# Design review: a minibinder for 3-oxoacyl-ACP synthase

The target was a 3-oxoacyl-ACP synthase from Flavobacteriaceae.

Target sequence: MNRKELKQLVLNVLNNQIEAIQKQISSLSEDAQNDAKSSAGDKHETGLAMMHLEQEKLNAKLIELLDMQQIALKLSENKTIEKVVLGSIVKTNKAVFYLSVPMQPVNYKNTQVFCVSVHAPLIQHLLNKEIGHQVTFNNIPYKILEIY

Starting binder: SNISPEELAAALVYMVWQIMYYEDKMRMTEGYADSGRWSSLVAQSRVRELISELEDIFNEFYERYGGEEEAEAIINNYREVMRELRRLLRKLEQ

Backbone model:
Amino acid sequence: MNRKELKQLVLNVLNNQIEAIQKQISSLSEDAQNDAKSSAGDKHETGLAMMHLEQEKLNAKLIELLDMQQIALKLSENKTIEKVVLGSIVKTNKAVFYLSVPMQPVNYKNTQVFCVSVHAPLIQHLLNKEIGHQVTFNNIPYKILEIY
Amino acid sequence: SNISPEELAAALVYMVWQIMYYEDKMRMTEGYADSGRWSSLVAQSRVRELISELEDIFNEFYERYGGEEEAEAIINNYREVMRELRRLLRKLEQ
Repeated sequence: MNRKELKQLVLNVLNNQIEAIQKQISSLSEDAQNDAKSSAGDKHETGLAMMHLEQEKLNAKLIELLDMQQIALKLSENKTIEKVVLGSIVKTNKAVFYLSVPMQPVNYKNTQVFCVSVHAPLIQHLLNKEIGHQVTFNNIPYKILEIY
Repeated sequence: SNISPEELAAALVYMVWQIMYYEDKMRMTEGYADSGRWSSLVAQSRVRELISELEDIFNEFYERYGGEEEAEAIINNYREVMRELRRLLRKLEQ
């Protein structure tokens, strides 16, 4: 497992999602402007209200993505990591976790990697632990096999 | 075809990750009252889908293994994870 490559994978996913959301926001803003110019009657007032609510939803999602991007940009690439800390890759007997940001799993060299924040309850039990440590969470036993 | 114990175990690990993911999303959006509400409605819909998906997986597993003593532990794990998914849904509905 290579932290630099996995960090870049995460950033690529976030950047693509940010670009997609930005395009949706721009397109929706253009559609709302066109509807306001051509609207006649009460039916279009409801449509414009729904478009404004969708804009708020998209803006909130964009802020979330930008916050995650800032965290991911600061993740360490070069330091030797021997404990479970932010920026580490933790291989367990059940799954592989990348302590970064909460986003969809990524496929890295045919391995599914679960991206999680350090605030996740399972991760809180693993923080600062080393290879060989075991924790049971929701009746599922996790053992730390490797840290990268 | 039927779901193996290994496949159910993998699904349970995935669902625990899903629970953690949505709890983190709720934490990240606390500062946006109206947007937090919209994120919660989307999350509610997805969590209901996860509950349904896990029920379907479990029902297929149970058809083959439901009477077997060796399946008791993983059935109890399923119940625990399902309880946590439903607790998550209740949190989102608040």

All structures and outcomes here were computed, and none was measured.

## Round 1: M20Q and Y32T

As a result of M20Q and Y32T, much predicted affinity was lost, and the starting binder remained the working design. In binder helix 1, M20 had packed against target A120, P121 and L122, and Y32 against target I63. The variant could not be placed reliably. A polar amide and a short threonine probably covered these nonpolar surfaces poorly, though their effects were not separated.

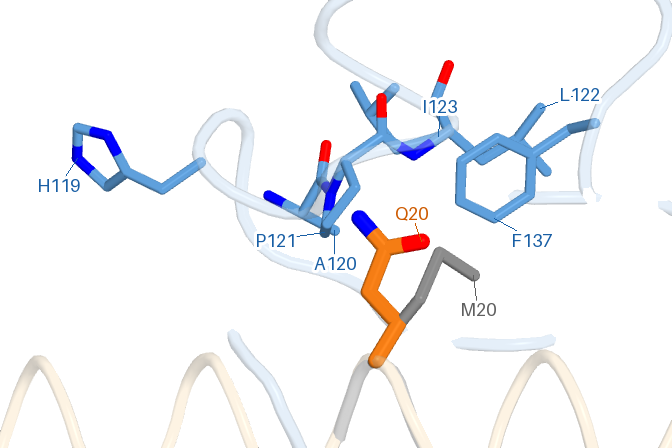
M20Q overlaid on the earlier pose near target A120, P121 and L122, with the old side chain gray, the new one orange and target residues blue. The close-ups each come from a single predicted structure, whose polar contacts are dashed; the discussion ignores those that don't recur across predictions.

## Round 2: V13I

Binding was evaluated for V13I, which hurt it in the prediction. Binder V13, in helix 1, had rested against target K94 and I140. Isoleucine adds just one carbon, yet the binding mode became uncertain, suggesting little spare room here.

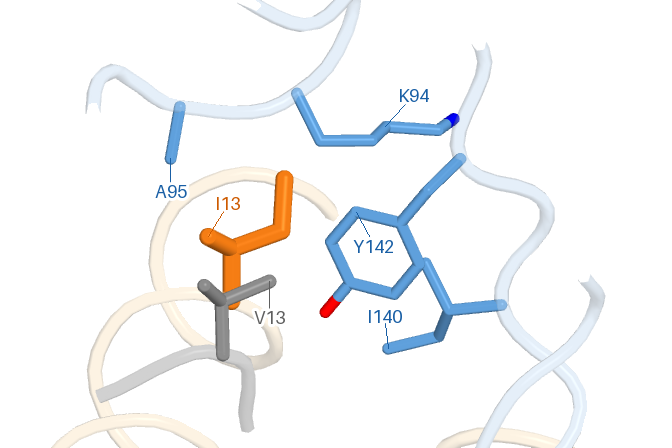
V13I beside target K94, A95, I140 and Y142.

## Round 3: W17E and M20V

With W17E and M20V, the binder was expected to bind less strongly. Its W17, in helix 1, had covered target M103, Q104, P105 and F114 and hydrogen-bonded to the backbone of C115. No dependable complex emerged. Glutamate replaced a broad ring with a charge, while valine shortened the reach toward target P121 and L122; either could have been responsible.

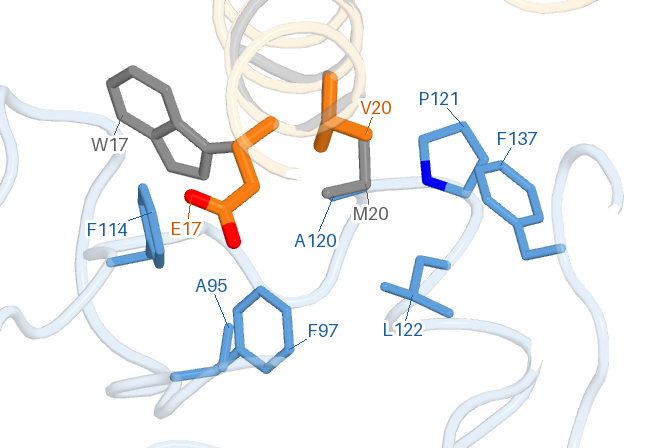
W17E and M20V overlaid on the earlier pose near target F114, P121 and L122.

## Round 4: D24S, R48E and M82L

D24S, R48E and M82L together cost a great deal of predicted affinity. Binder D24, in helix 1, had touched target P102 and hydrogen-bonded to S117, whereas R48 in helix 2 and M82 in helix 3 had no lasting target contacts. The variant's position was unresolved. Loss of the carboxylate was the likeliest cause, although the other changes could have disturbed the fold.

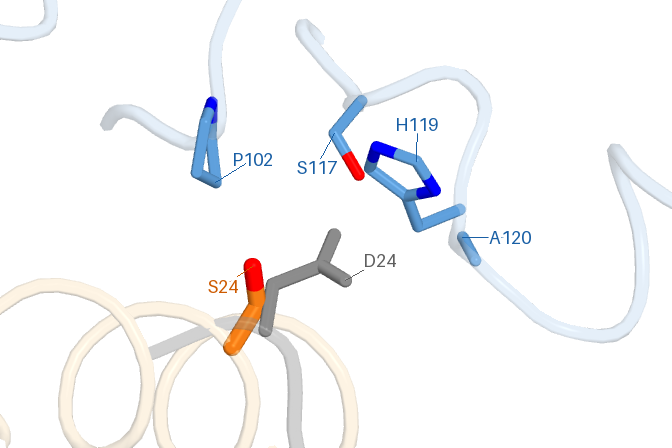
D24S overlaid on the earlier pose near target P102, S117 and H119.

## Round 5: D24E

Evaluated alone, D24E helped predicted binding and was carried into the working design. Like aspartate, the binder's glutamate packed against target P102 and hydrogen-bonded to S117, so the contacts alone did not explain the gain. Its extra methylene may have let the same charged group approach more comfortably.

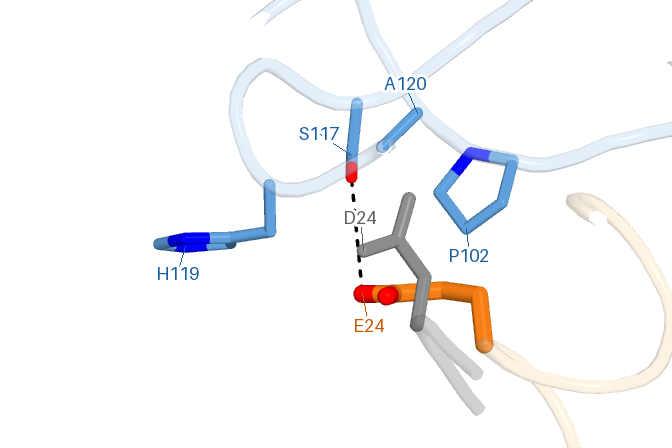
D24E beside target P102, S117, H119 and A120.

## Round 6: V13T, S35E and R37S

Given V13T, S35E and R37S, the binder was predicted to bind far less strongly. Its V13 had packed against target I140, S35 at the end of helix 1 had grazed target A60, and R37 in the following loop had no stable partner. The model found no convincing placement. Threonine's hydroxyl may have suited I140 poorly, and the other two changes added negative charge near an acidic target helix.

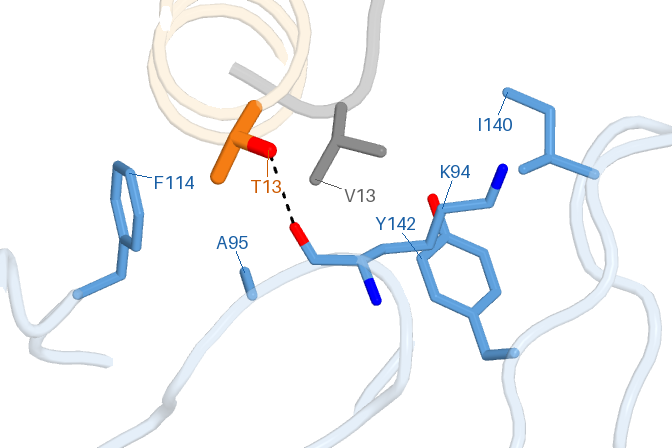
V13T near target K94, F114 and I140.

## Round 7: E24Q and E84L

As a result of E24Q and E84L, predicted affinity fell sharply. Binder E24 had held the hydrogen bond to target S117, while E84 in helix 3 only brushed target N138. The pose became unreliable. Glutamine keeps glutamate's length without its charge, hinting that the charge mattered, but E84L could have contributed.

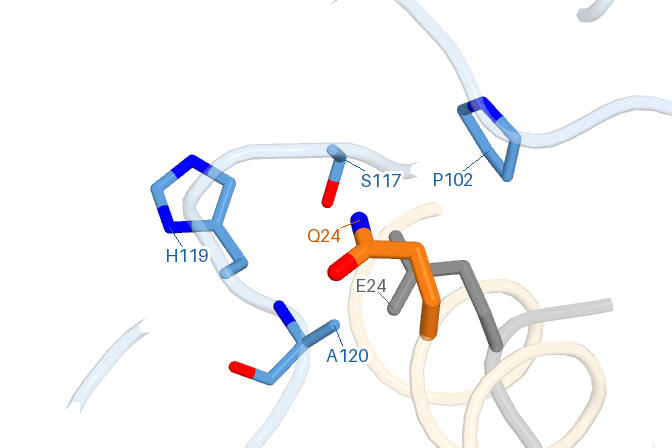
E24Q beside target P102, S117 and H119.

## Round 8: E24K

Binding was modelled for E24K, which hurt it severely. No credible complex replaced the one in which binder E24 met target P102 and S117. Lysine reverses the charge and cannot accept a hydrogen bond. This single change supported the inference that the site preferred a carboxylate.

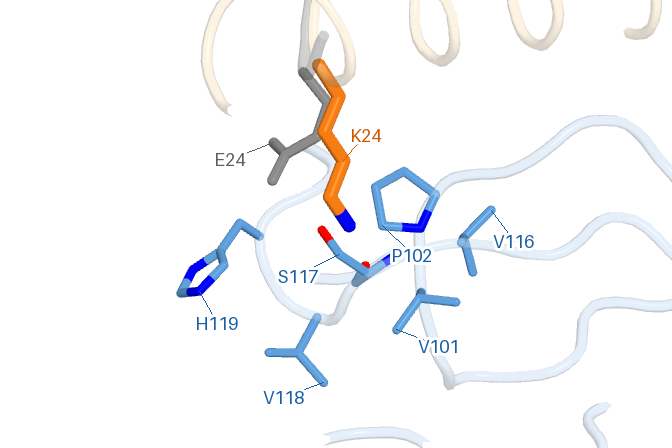
E24K overlaid on the earlier pose near target P102, S117 and H119.

## Round 9: K25D and S35D

With K25D and S35D, the binder was expected to bind much more weakly. Its K25, in helix 1, had formed a salt bridge with target E64 despite lying near the like-charged target K61; binder S35 had only skimmed target A60. The variant had no well-defined pose. Aspartate at 25 plausibly turned attraction to E64 into repulsion, though S35D was not tested separately.

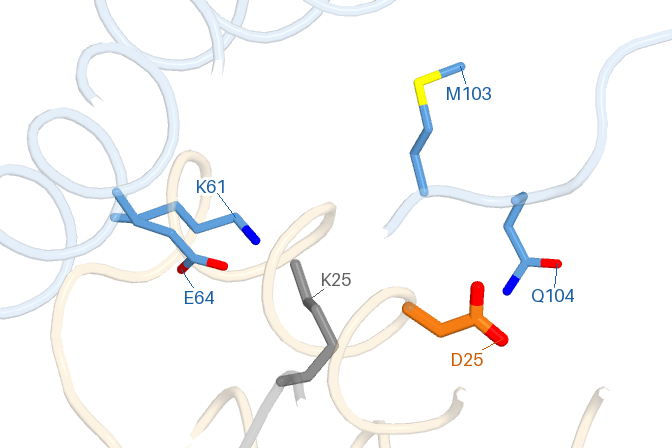
K25D overlaid on the earlier pose near target K61 and E64.

## Round 10: K25L and K91R

K25L and K91R led to a loss of predicted affinity. Binder L25 made only glancing contact with target E64 and M68, and position 91 in helix 3 had no steady contact before or after. Binder T29 gained packing and S39 a hydrogen bond with target E64, while binder W17 lost its bond to the target C115 backbone. The missing salt bridge probably outweighed any relief from repulsion by target K61.

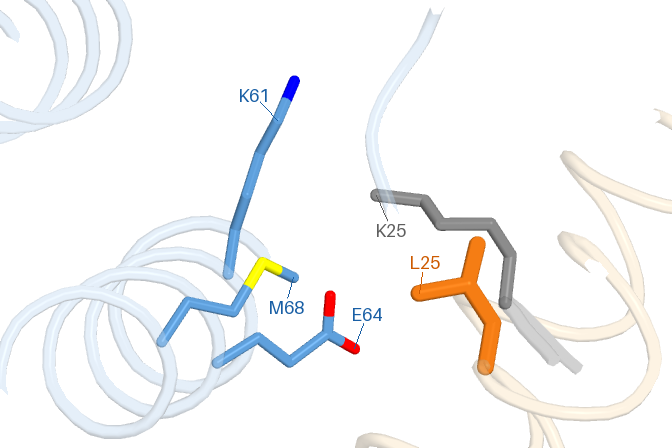
K25L beside target K61, E64 and M68.

## Round 11: E24D and A73D

Binding was evaluated for E24D with A73D, and the pair hurt it in the model. Binder D24 kept the contacts with target P102 and S117, and position 73 in helix 3 still had no consistent partner. Elsewhere, binder Q18 lost a hydrogen bond to target Q104. The decline agreed with round 5's preference for the longer acid, although A73D may have added to it.

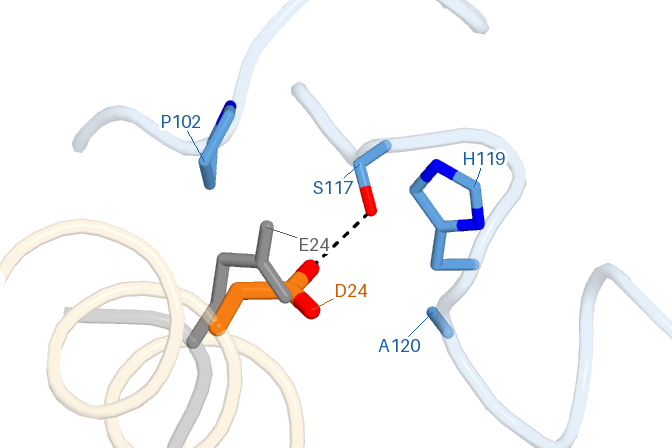
E24D beside target P102, S117 and A120.

## Round 12: V16W, N76L and N77V

Carrying V16W, N76L and N77V, the binder was predicted to bind far less strongly. Its V16, in helix 1, had packed against target F137 and N138. In helix 3, N77 had touched target N139, while N76 lacked a regular contact. The variant could not be positioned with confidence. Tryptophan may have overfilled a valine-sized space, but no variant isolated it.

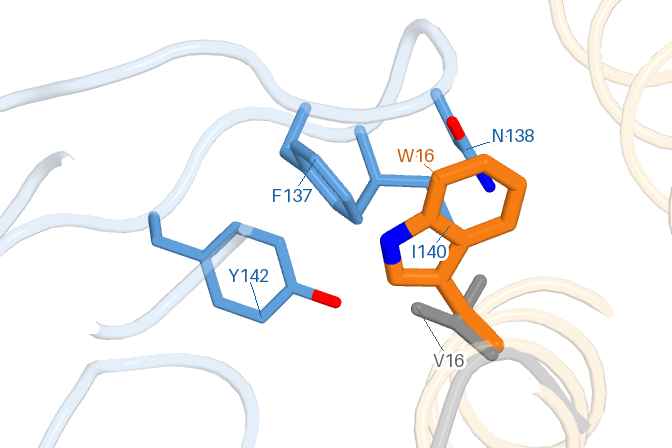
V16W overlaid on the earlier pose near target F137, N138 and I140.

## Round 13: W17F, Q18Y and R46K

As a result of W17F, Q18Y and R46K, predicted affinity was gained, and all three entered the working design. Binder F17 kept target P105 and F114 and added V116, giving up tryptophan's contacts with M103 and Q104 and its bond to the C115 backbone. Next to it, Y18 preserved the hydrogen bond to target Q104 and added packing against Q104 and P105.

Binder position 46, in helix 2, had no steady contact either way, and E80 in helix 3 gained a hydrogen bond to target N139. The two rings may have covered the patch better than one tryptophan, but the credit belonged to the set.

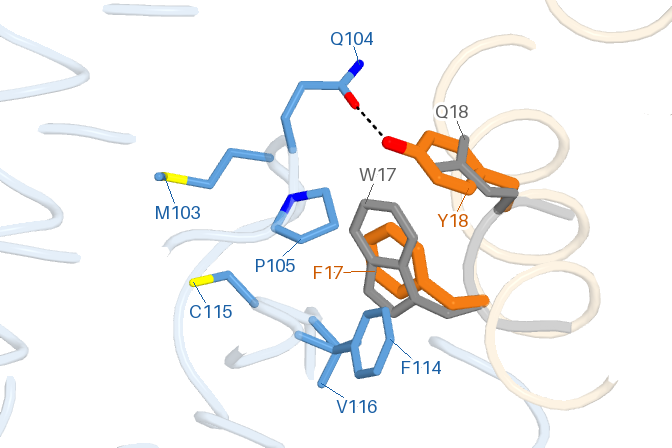
W17F and Q18Y beside target Q104, P105, F114 and V116.

## Round 14: M20F, Y22K and E80A

Evaluated together, M20F, Y22K and E80A badly hurt predicted binding. Binder M20 had lain against target A120, P121, L122 and F137, and Y22 in helix 1 had grazed target Q104. Binder E80 had hydrogen-bonded to target N138 and N139, which alanine cannot do. With no trustworthy pose, crowding at 20 and lost bonds at 80 were both plausible causes.

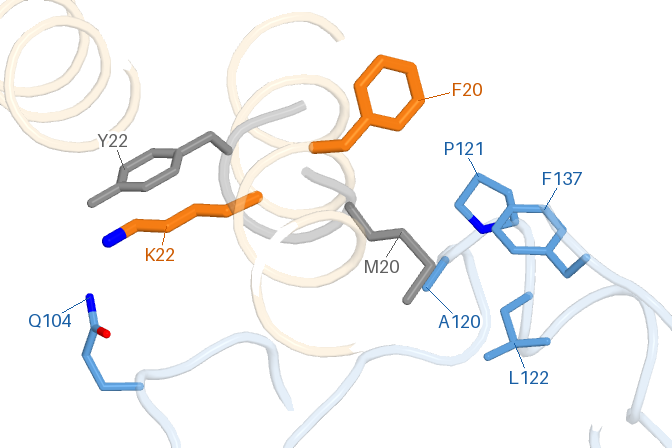
M20F and Y22K overlaid on the earlier pose near target Q104, P121, L122 and F137.

## Round 15: F17I and M20K

With F17I and M20K, the binder was expected to bind far more weakly. Isoleucine removed the flat ring that had met target P105, F114 and V116, and lysine brought a charge to methionine's nonpolar site by target L122 and F137. The complex was left undefined, and either change could have accounted for that.

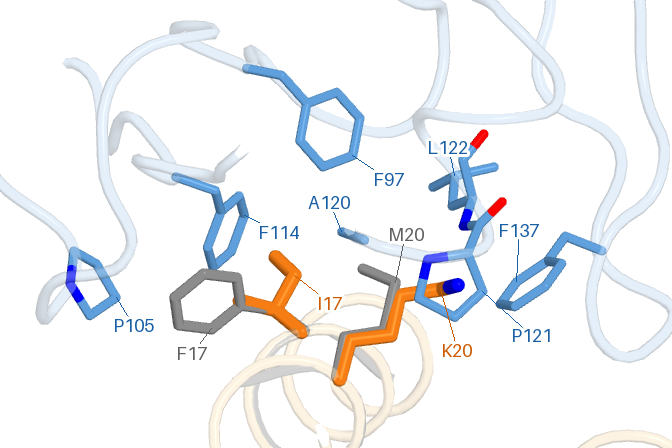
F17I and M20K overlaid on the earlier pose near target P105, F114, L122 and F137.

## Round 16: M20F

As a result of M20F alone, much predicted affinity was lost. The binding mode again became uncertain, so this change could by itself have explained round 14. Hydrophobicity was apparently not enough among target A120, P121, L122 and F137, where flexible methionine probably fitted a space that a rigid ring could not.

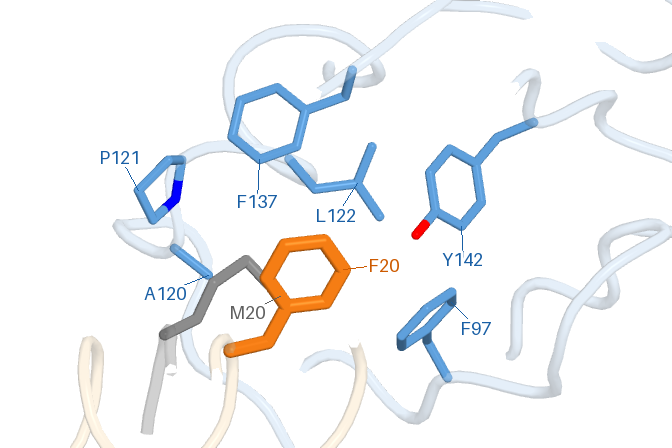
M20F beside target A120, P121, L122 and F137.

## Round 17: A9D and N77Y

Binding was evaluated for A9D and N77Y, which helped it greatly in the prediction, and both joined the working design. Early in binder helix 1, A9 had no settled partner, whereas D9 packed against target K94 and formed a salt bridge with it. In helix 3, Y77 exchanged asparagine's contact with target N139 for packing against F137 and N138.

The pose shifted. Binder V16 reached target I140, and binder E24 added packing and a backbone hydrogen bond at target S117. Binder M20, W38 and E80 lost packing against target A120, K57 and N138, respectively. The new charge pair and ring may both have anchored this arrangement, but their shares were unknown.

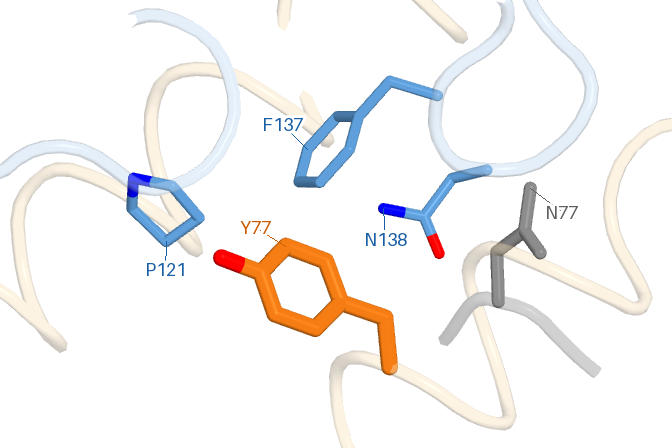
N77Y, with the old binder overlaid on the new pose, near target P121, F137 and N138.

## Round 18: M20I, Y32N and R37M

Changed by M20I, Y32N and R37M, the binder was predicted to bind much less strongly. Its I20 retained target L122 but lost P121 and F137. Binder N32 kept none of tyrosine's packing against target I63, E64 and D67 or its hydrogen bond to D67, and M37 lacked arginine's salt bridge to D67.

The pose moved, costing binder D9, V13 and V16 their packing against target K94, I140 and F137, respectively. Binder V13 and F17 picked up target F114 and Q104, while binder K25 approached the like-charged target K61. Weakening the middle and end of helix 1 together probably unseated it.

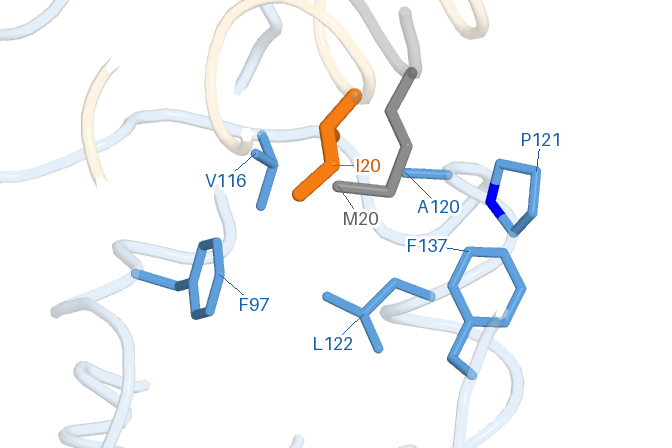
M20I beside target P121, L122 and F137.

## The resulting design

The best design came from round 17 and carried A9D, W17F, Q18Y, D24E, R46K and N77Y. Its interface was modelled with confidence, and its predicted binding was far better than the starting binder's.

Final binder: SNISPEELDAALVYMVFYIMYYEEKMRMTEGYADSGRWSSLVAQSKVRELISELEDIFNEFYERYGGEEEAEAIINYYREVMRELRRLLRKLEQ

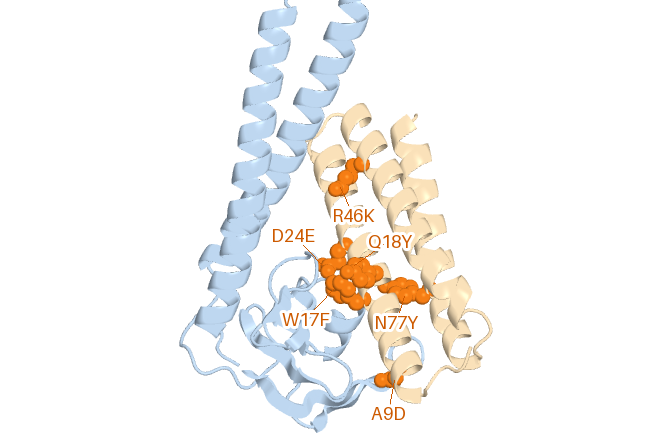
The whole final complex, with the target pale blue, the binder pale orange and side chains that differ from the start as orange spheres.

## What this target wants from a binder

The predictions favored an interface carried by binder helix 1, with closely fitted nonpolar side chains: valines at 13 and 16 against target I140, and methionine at 20 against target P121, L122 and F137. Every variant that replaced one of these fared worse, although only V13I and M20F were tested alone. Aromatic residues at binder 17 and 18 suited the target patch around Q104, P105 and F114, and tyrosine at 77 in helix 3 suited target F137 and N138.

Among polar contacts, the clearest preference was for glutamate at binder 24, facing target S117. Changes made in groups also pointed to aspartate at 9 for target K94, lysine at 25 for target E64, and tyrosine at 32 with arginine at 37 for target D67.

The predictions argued against extra bulk at binder 13 or 16, and against rigid, branched or polar replacements at 20. They also disfavored losing the ring at 17 or 32, and neutralizing or reversing the charge at 24 or 25.